User: The target is the protein component of ribonuclease P from a Cloacimonadota bacterium: MEEKSLQEEERRGGRNLLSLRKVNKIRKNSDFKEIFRSGKRKTGKNLTIIFIEKKGFKFGITFKKGVKSAVKRNRTKRRLTEIIRMRKELMKKDIHIVTHLSKTAIDLSFDELSGEFNHLLKDANIIE

The starting design is a 64-residue minibinder: SEEEEEEEKFEAGSAIMDQFDLILDIAEDNGISEEDMKPIIDAYEALVDIMEENGFNADGAILE

Backbone model:
Amino acid sequence: MEEKSLQEEERRGGRNLLSLRKVNKIRKNSDFKEIFRSGKRKTGKNLTIIFIEKKGFKFGITFKKGVKSAVKRNRTKRRLTEIIRMRKELMKKDIHIVTHLSKTAIDLSFDELSGEFNHLLKDANIIE
Amino acid sequence: SEEEEEEEKFEAGSAIMDQFDLILDIAEDNGISEEDMKPIIDAYEALVDIMEENGFNADGAILE
Repeated sequence: MEEKSLQEEERRGGRNLLSLRKVNKIRKNSDFKEIFRSGKRKTGKNLTIIFIEKKGFKFGITFKKGVKSAVKRNRTKRRLTEIIRMRKELMKKDIHIVTHLSKTAIDLSFDELSGEFNHLLKDANIIE
Repeated sequence: SEEEEEEEKFEAGSAIMDQFDLILDIAEDNGISEEDMKPIIDAYEALVDIMEENGFNADGAILE
């Protein structure tokens, strides 16, 4: 195994993002609805996390109605997916979590998005 | 049923957008410039518009 720095794995992030999206992404509308209906919520300035304790690690990224454009949403999803990848080993192993993003979230810098997300994870006791 | 049709549209839209997201991600990770990717980016934006106009979920679970 290459035990190169985490920075090098981040630079190779495309393969790691692909694997995370294939294995750990929530894909069914009904699964999103279950989390929204039953989940615990922690709300920040620009994003809300909603989560349930359920076997396996699954994540979803949603946008509040009316958030445009597709390219901005893609960039925000990509950044947040990378942040999740970087934090996954620190997070609870059996959790299904949705991050619900407001219009203002798509304009955050990477550091602002990462900081708010990490704060909410800690606030929710998802990070050990 | 209506719920089954809604779920099928959600899954179809999500699957389509996942492929475009992957194309953009791979291009960026391999240093392909936005200028070289412009035709693909333009097609992506157009496809999202078409899908949304026809009731497909173009960008994941926009639930409300």

How does it sit?

Model: Two helices and a tail lie against a strongly basic surface. The binder's acidic side chains pair with target residues including Arg73, Arg75, Lys77 and Arg78. Its second helix rests on the target's Ala70 and Val71, while its Phe10 and tail meet the area around the target's Phe32. All structures and changes in binding here are computed, not measured.

User: What does E45W do?

Model: Glu45, in the second helix, lies against the target's Val71 and hydrogen-bonds to its backbone. The variant is a poorer predicted binder. It has no reliable placement, perhaps because a bulky indole cannot accept a hydrogen bond as the carboxylate does. The starting sequence remains the working design.

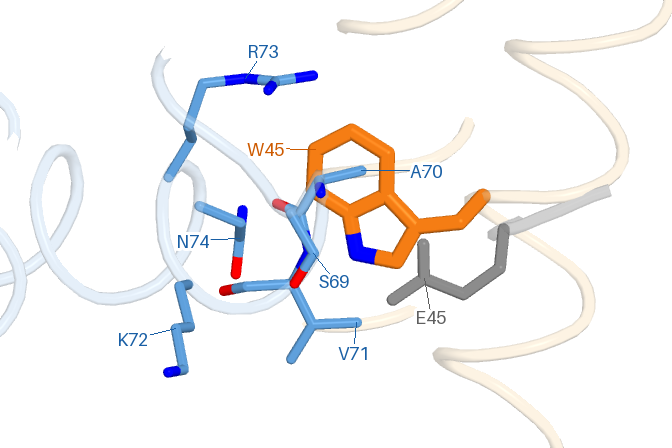
E45W overlaid on the earlier pose near Ala70 and Val71, with the old side chain gray, the new one orange and target residues blue. These views use one predicted model apiece and draw its polar contacts as dashes; the text counts only contacts that most of the models share.

User: And E7R?

Model: Glu7, in the first helix, touches the target's Lys28 and Asn29 and hydrogen-bonds to the backbone of Asn29 and Ser30. Predicted binding is reduced, and the pose becomes uncertain. Arginine probably cannot replace those bonds, and it brings positive charge close to a lysine.

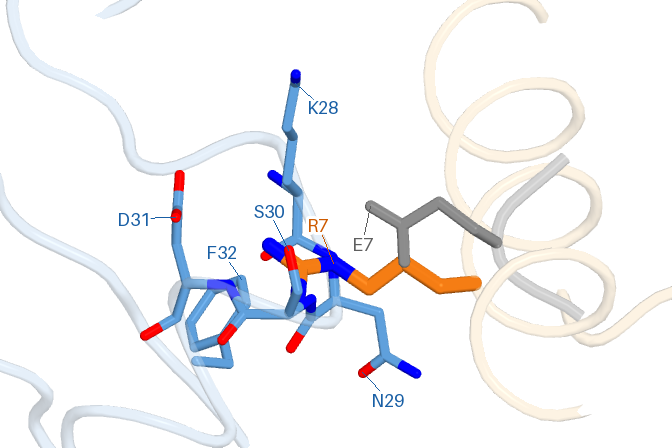
E7R overlaid on the earlier pose beside target Lys28, Asn29 and Ser30.

User: How about F10A?

Model: Phe10, a helical turn further on, nestles against the target's Arg27, Lys28, Asn29 and Phe32. The variant is expected to be a much weaker binder. No dependable pose emerges, which suggests that a methyl group leaves too much of this patch uncovered.

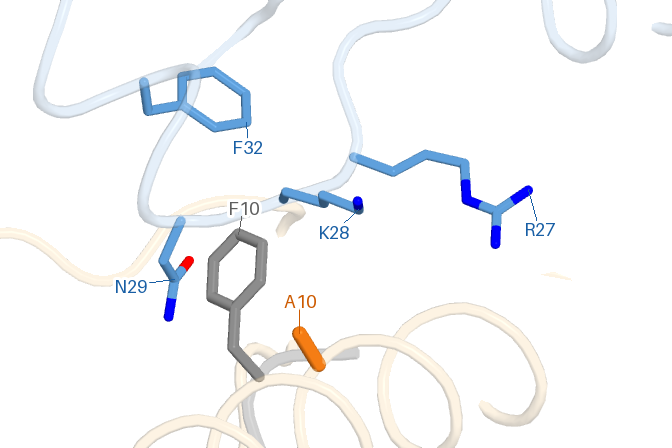
F10A with target Arg27, Lys28, Asn29 and Phe32.

User: What happens with D21W+D25Y+Y44H?

Model: Asp21 bonds to the target's Asn74 and Lys77, Asp25 pairs with Arg21 and Arg78, and Tyr44 rests on Ala70 and Asn74. This is a poorer predicted binder, with no clear placement. Trading acids for large rings beside basic residues may be costly, though no substitution can be singled out.

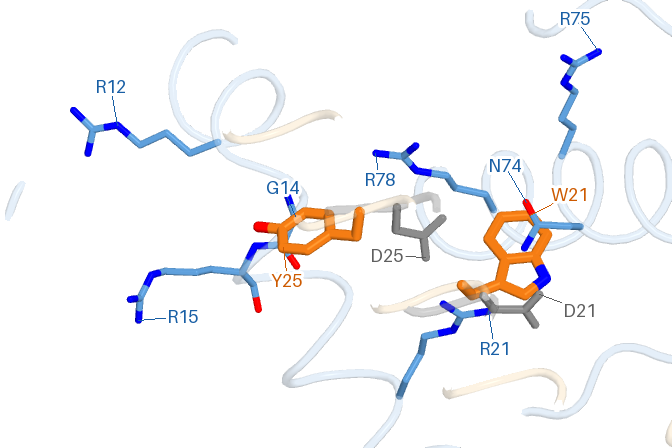
D21W and D25Y overlaid on the earlier pose near target Arg21, Asn74 and Arg78.

User: And D18Y?

Model: Asp18, in the first helix, forms salt bridges with the target's Lys25 and Arg27. Predicted binding is improved, and this becomes the working design. Tyr18 only grazes Lys25, but the binder shifts: Asp21 and Asp25 gain hydrogen bonds to the target's Asn74, and Leu24 meets Ala70, while Glu7 loses its backbone bonds. The benefit seems to come from this reseating more than from the ring's own contacts.

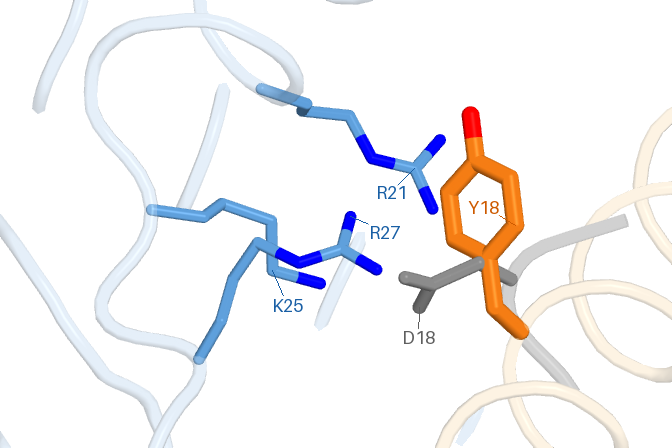
D18Y near target Arg21, Lys25 and Arg27.

User: What about E52A?

Model: In the shifted pose, Glu52 in the second helix lies along the target's Lys65 and hydrogen-bonds to the backbone of Gly66. The variant is a far poorer predicted binder. Alanine makes no lasting contact, and the binder moves, losing the hydrogen bond from its Tyr44 to Arg73. Glutamate's reach and polar tip probably secure this end of the helix.

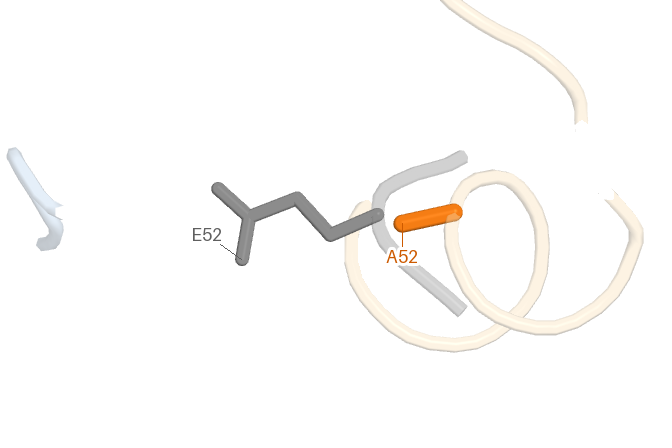
E52A, with the old binder overlaid on the new pose and no target residue near enough to draw.

User: How does D59W fare?

Model: Asp59, in the tail, touches the target's Thr62 and forms salt bridges with Arg73 and Lys77. Predicted binding is sharply reduced, with no trustworthy pose. Either the lost charge or the added bulk could be responsible.

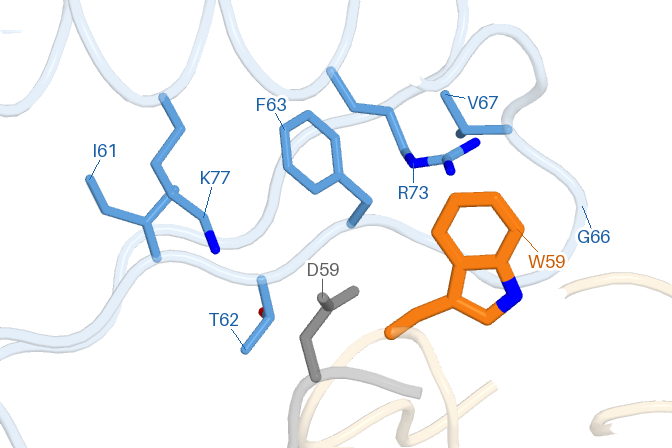
D59W among target Thr62, Phe63, Arg73 and Lys77.

User: And D59H?

Model: It replaces the same aspartate that links Arg73 and Lys77. This too is expected to be a much weaker binder, again without a settled pose. Histidine is smaller than tryptophan and more polar, so the missing negative charge is the likelier shared cause, although neither ring may fit.

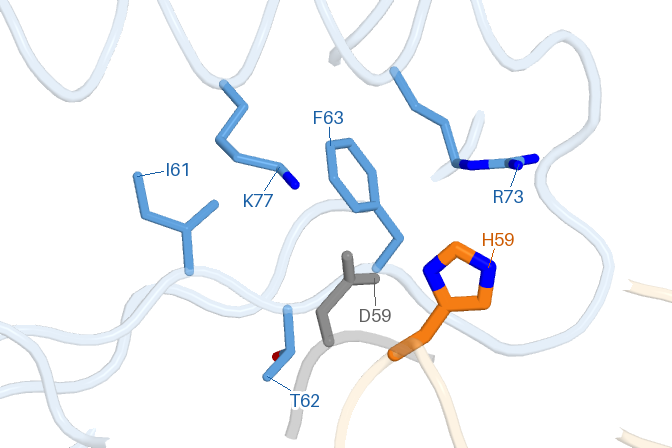
D59H near target Thr62, Arg73 and Lys77.

User: What does Y18R+E28D+E45D do?

Model: Tyr18 brushes the target's Lys25, and Glu28 pairs with Arg75 and Arg78. Glu45 now lies across Lys68, Ser69 and Ala70, bonding to the Ala70 backbone. Predicted binding is greatly reduced, and the placement is unreliable. Arginine may be repelled by this basic surface, and the shorter acids may not reach their partners, but these effects cannot be separated here.

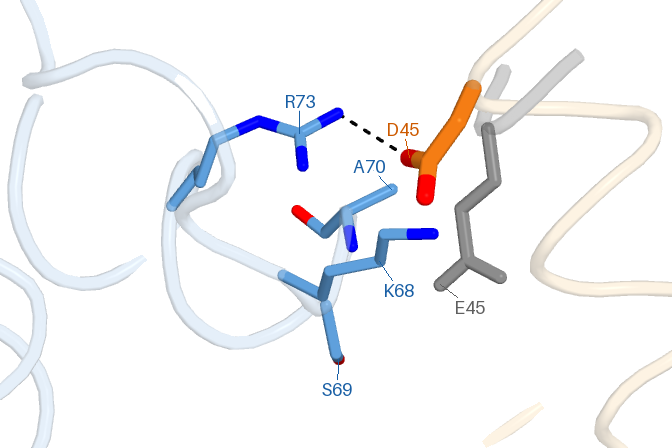
E45D beside target Lys68, Ser69, Ala70 and Arg73.

User: What about V48E?

Model: Val48, in the second helix, lightly touches the target's Val67, Lys68 and Arg73. The variant is a much poorer predicted binder. Glu48 does form a salt bridge with Arg73, but the binder's Tyr44 loses that arginine and its Ile41 leaves Ala70. The contacts don't fully explain so large a drop, though crowding a carboxylate into this spot may cost more than the pairing returns.

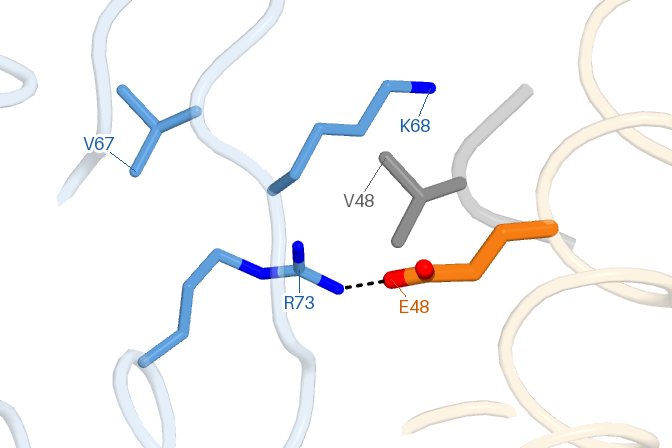
V48E with target Val67, Lys68 and Arg73.

User: And D29N+E34I+I41F?

Model: Asp29 pairs with the target's Arg78, Glu34 in the loop between the helices touches Val71, and Ile41 sits on Ala70 and Val71. Predicted binding is strongly reduced, and no convincing pose is found. The combination removes negative charge and enlarges a side chain at a close contact, and either could contribute.

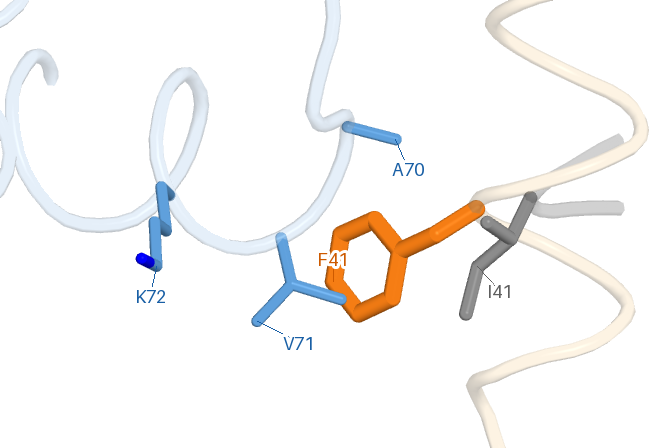
I41F overlaid on the earlier pose by target Ala70, Val71 and Lys72.

User: How about D21N+D25S+E52M?

Model: Asp21 and Asp25 both hydrogen-bond to the target's Asn74, with Asp21 also pairing with Lys77 and Asp25 with Arg21 and Arg78. Glu52 holds the Lys65 and Gly66 loop. The variant is expected to be a weaker binder. The pose shifts, Asn21 merely rests on Asn74, Ser25 skims Arg78, and Met52 finds no stable partner. Neutral replacements apparently cannot sustain this polar network, though each one's share is unknown.

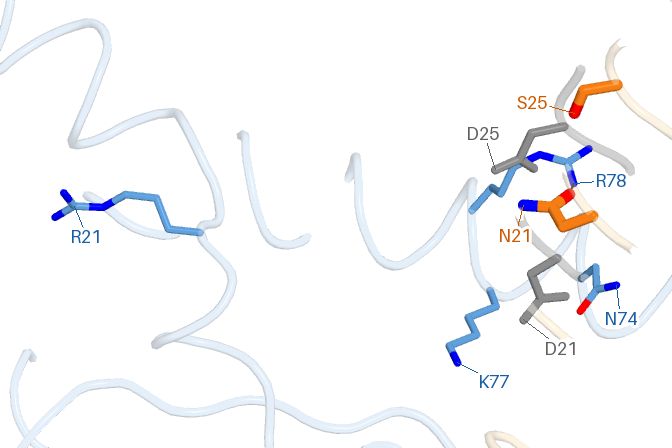
D21N and D25S near target Arg21, Asn74, Lys77 and Arg78.

User: What does E34V do?

Model: Glu34 leans on the target's Val71 from the connecting loop. Predicted binding is markedly reduced. Val34 keeps no consistent contact, the binder moves, and its Asp21 loses the salt bridge to Lys77. A short, branched side chain may lack the reach, and the charge that suits this basic region. That would also fit the earlier combination containing isoleucine here.

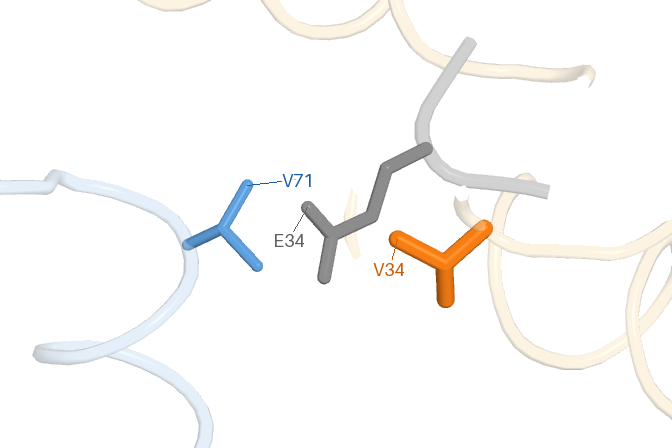
E34V beside target Val71.

User: And I62P?

Model: Ile62, in the tail, touches the target's Lys33. The variant is a far better predicted binder and becomes the working design. Pro62 lies against Phe32 and Phe36 as well as Lys33, and the binder's Asn57 and Asp59 gain hydrogen bonds to Thr62. Proline's ring suits aromatic faces, and its restricted backbone probably helps hold the tail in a shape that fits.

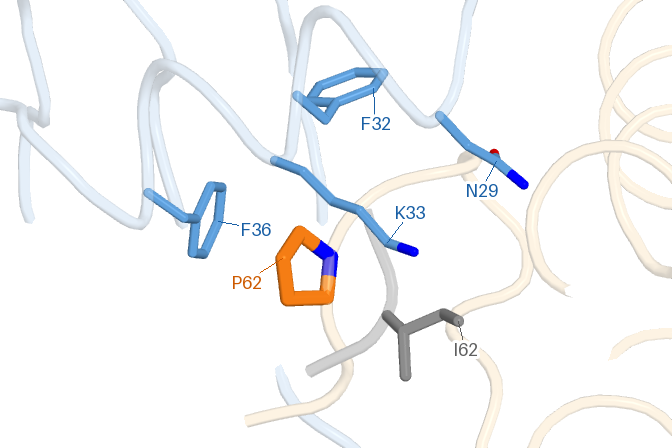
I62P with target Asn29, Phe32, Lys33 and Phe36.

User: What happens with E11Q+N57D+A61G?

Model: Glu11, in the first helix, just brushes the target's Lys28 and Asn29. In the tail, Asn57 hydrogen-bonds to Thr62 and the Phe63 backbone, and Ala61 touches Phe32, Phe36 and Thr62. Predicted binding is improved, so all three substitutions enter the working design.

Gln11 bonds to the Arg27 backbone, and Asp57 keeps the Phe63 bond while adding a salt bridge with Arg73. Gly61 makes only faint contact. The binder's Glu7 also regains its backbone bonds, while its Tyr44 loses the bond to Arg73. The new polar contacts plausibly help, but the credit belongs to the set.

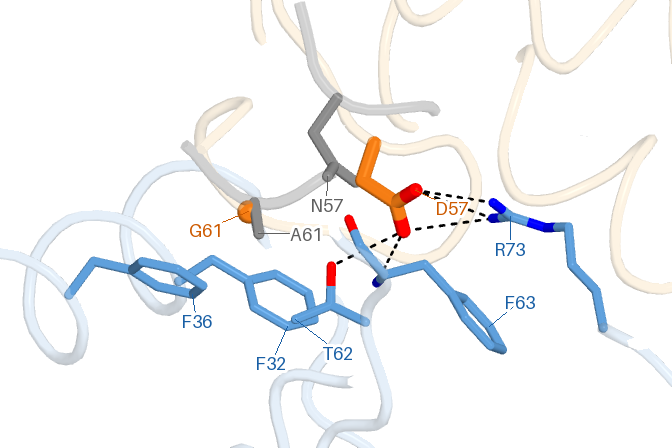
N57D and A61G near target Phe32, Phe36, Thr62, Phe63 and Arg73.

User: How about E45N?

Model: Glu45 still spans the target's Lys68, Ser69 and Ala70 and bonds to the Ala70 backbone. This is a poorer predicted binder. Asn45 retains that bond and the Lys68 contact but covers less of the stretch. Together with the tryptophan and aspartate variants, this suggests a preference for glutamate's combination of length and charge.

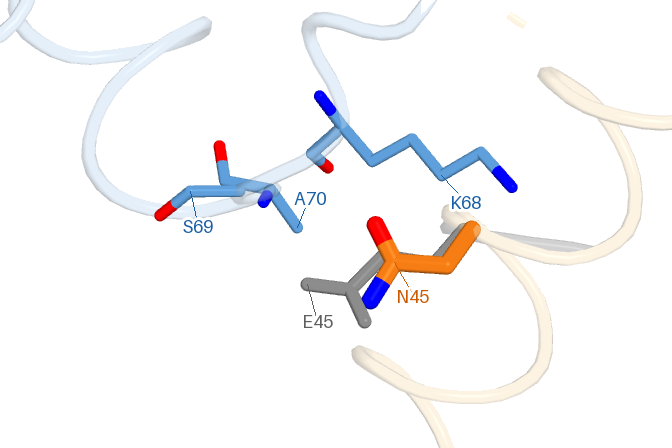
E45N beside target Lys68, Ser69 and Ala70.

User: And D57H?

Model: Asp57 rests on the target's Thr62 and Phe63, bonds to the Phe63 backbone and pairs with Arg73. The variant is expected to be a much weaker binder. His57 preserves the contacts with Thr62 and Phe63, backbone bond included, but loses the salt bridge. That points to charge as important here, although the larger ring may also disturb its neighbors.

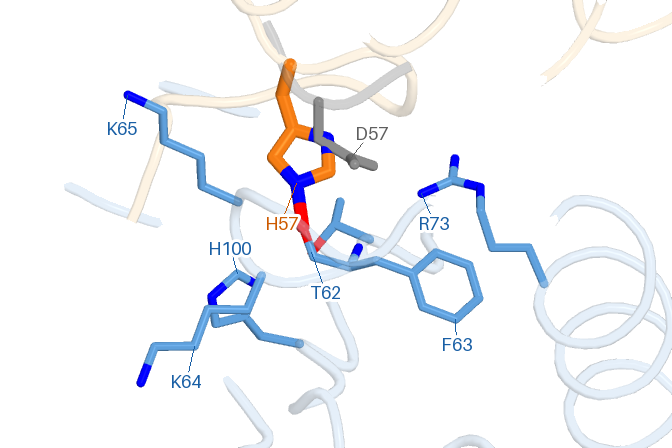
D57H among target Thr62, Phe63, Arg73 and His100.

User: What about E28D?

Model: Glu28, late in the first helix, forms salt bridges with the target's Arg75 and Arg78. Predicted binding is essentially unchanged, and the working design keeps glutamate. Asp28 pairs only with Arg78, so the Arg75 bridge appears dispensable. This hints that the other substitutions drove the loss in Y18R+E28D+E45D, though that variant had a different background.

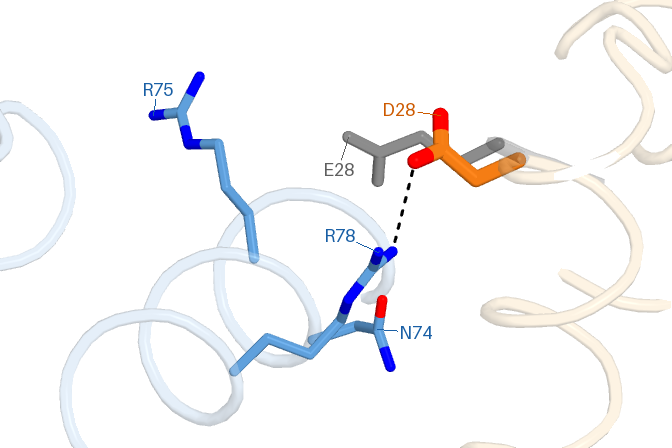
E28D near target Asn74, Arg75 and Arg78.

User: Which design comes out best overall?

Model: The one carrying E11Q+D18Y+N57D+A61G+I62P, which has a confidently modelled interface and is a far better predicted binder than the start: SEEEEEEEKFQAGSAIMYQFDLILDIAEDNGISEEDMKPIIDAYEALVDIMEENGFDADGGPLE

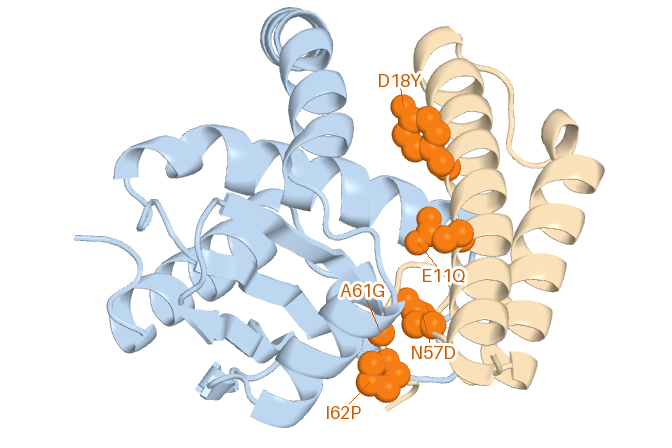
The final complex, with the target pale blue, the binder pale orange and side chains that differ from the start as orange spheres.

User: So what does this target want from a binder?

Model: The predictions favor carboxylates in particular places. In the tail, Asp57 and Asp59 engage the target's Arg73, with Asp59 also reaching Lys77. On the first helix, Asp21, Asp25 and Asp29 meet Asn74, Lys77 and Arg78, though the evidence for them comes from combined substitutions. Position 28 accepts either acid. Glutamate is favored at binder positions 7, 45 and 52, where it reaches target backbone, and at 34, beside Val71.

They also favor rings against the target's aromatic patch, with the binder's Phe10 on Phe32 and its Pro62 on Phe36. Tyrosine is preferred to aspartate at binder position 18, apparently through its effect on the pose. Gln11 and Gly61 are supported only as part of a set.

The changes to avoid are shrinking Phe10, replacing the anchoring acids with neutral or bulky residues, and placing arginine beside the target's basic side chains. Extra acid is not automatically useful either: valine is favored over glutamate at binder position 48, even though glutamate makes a salt bridge there.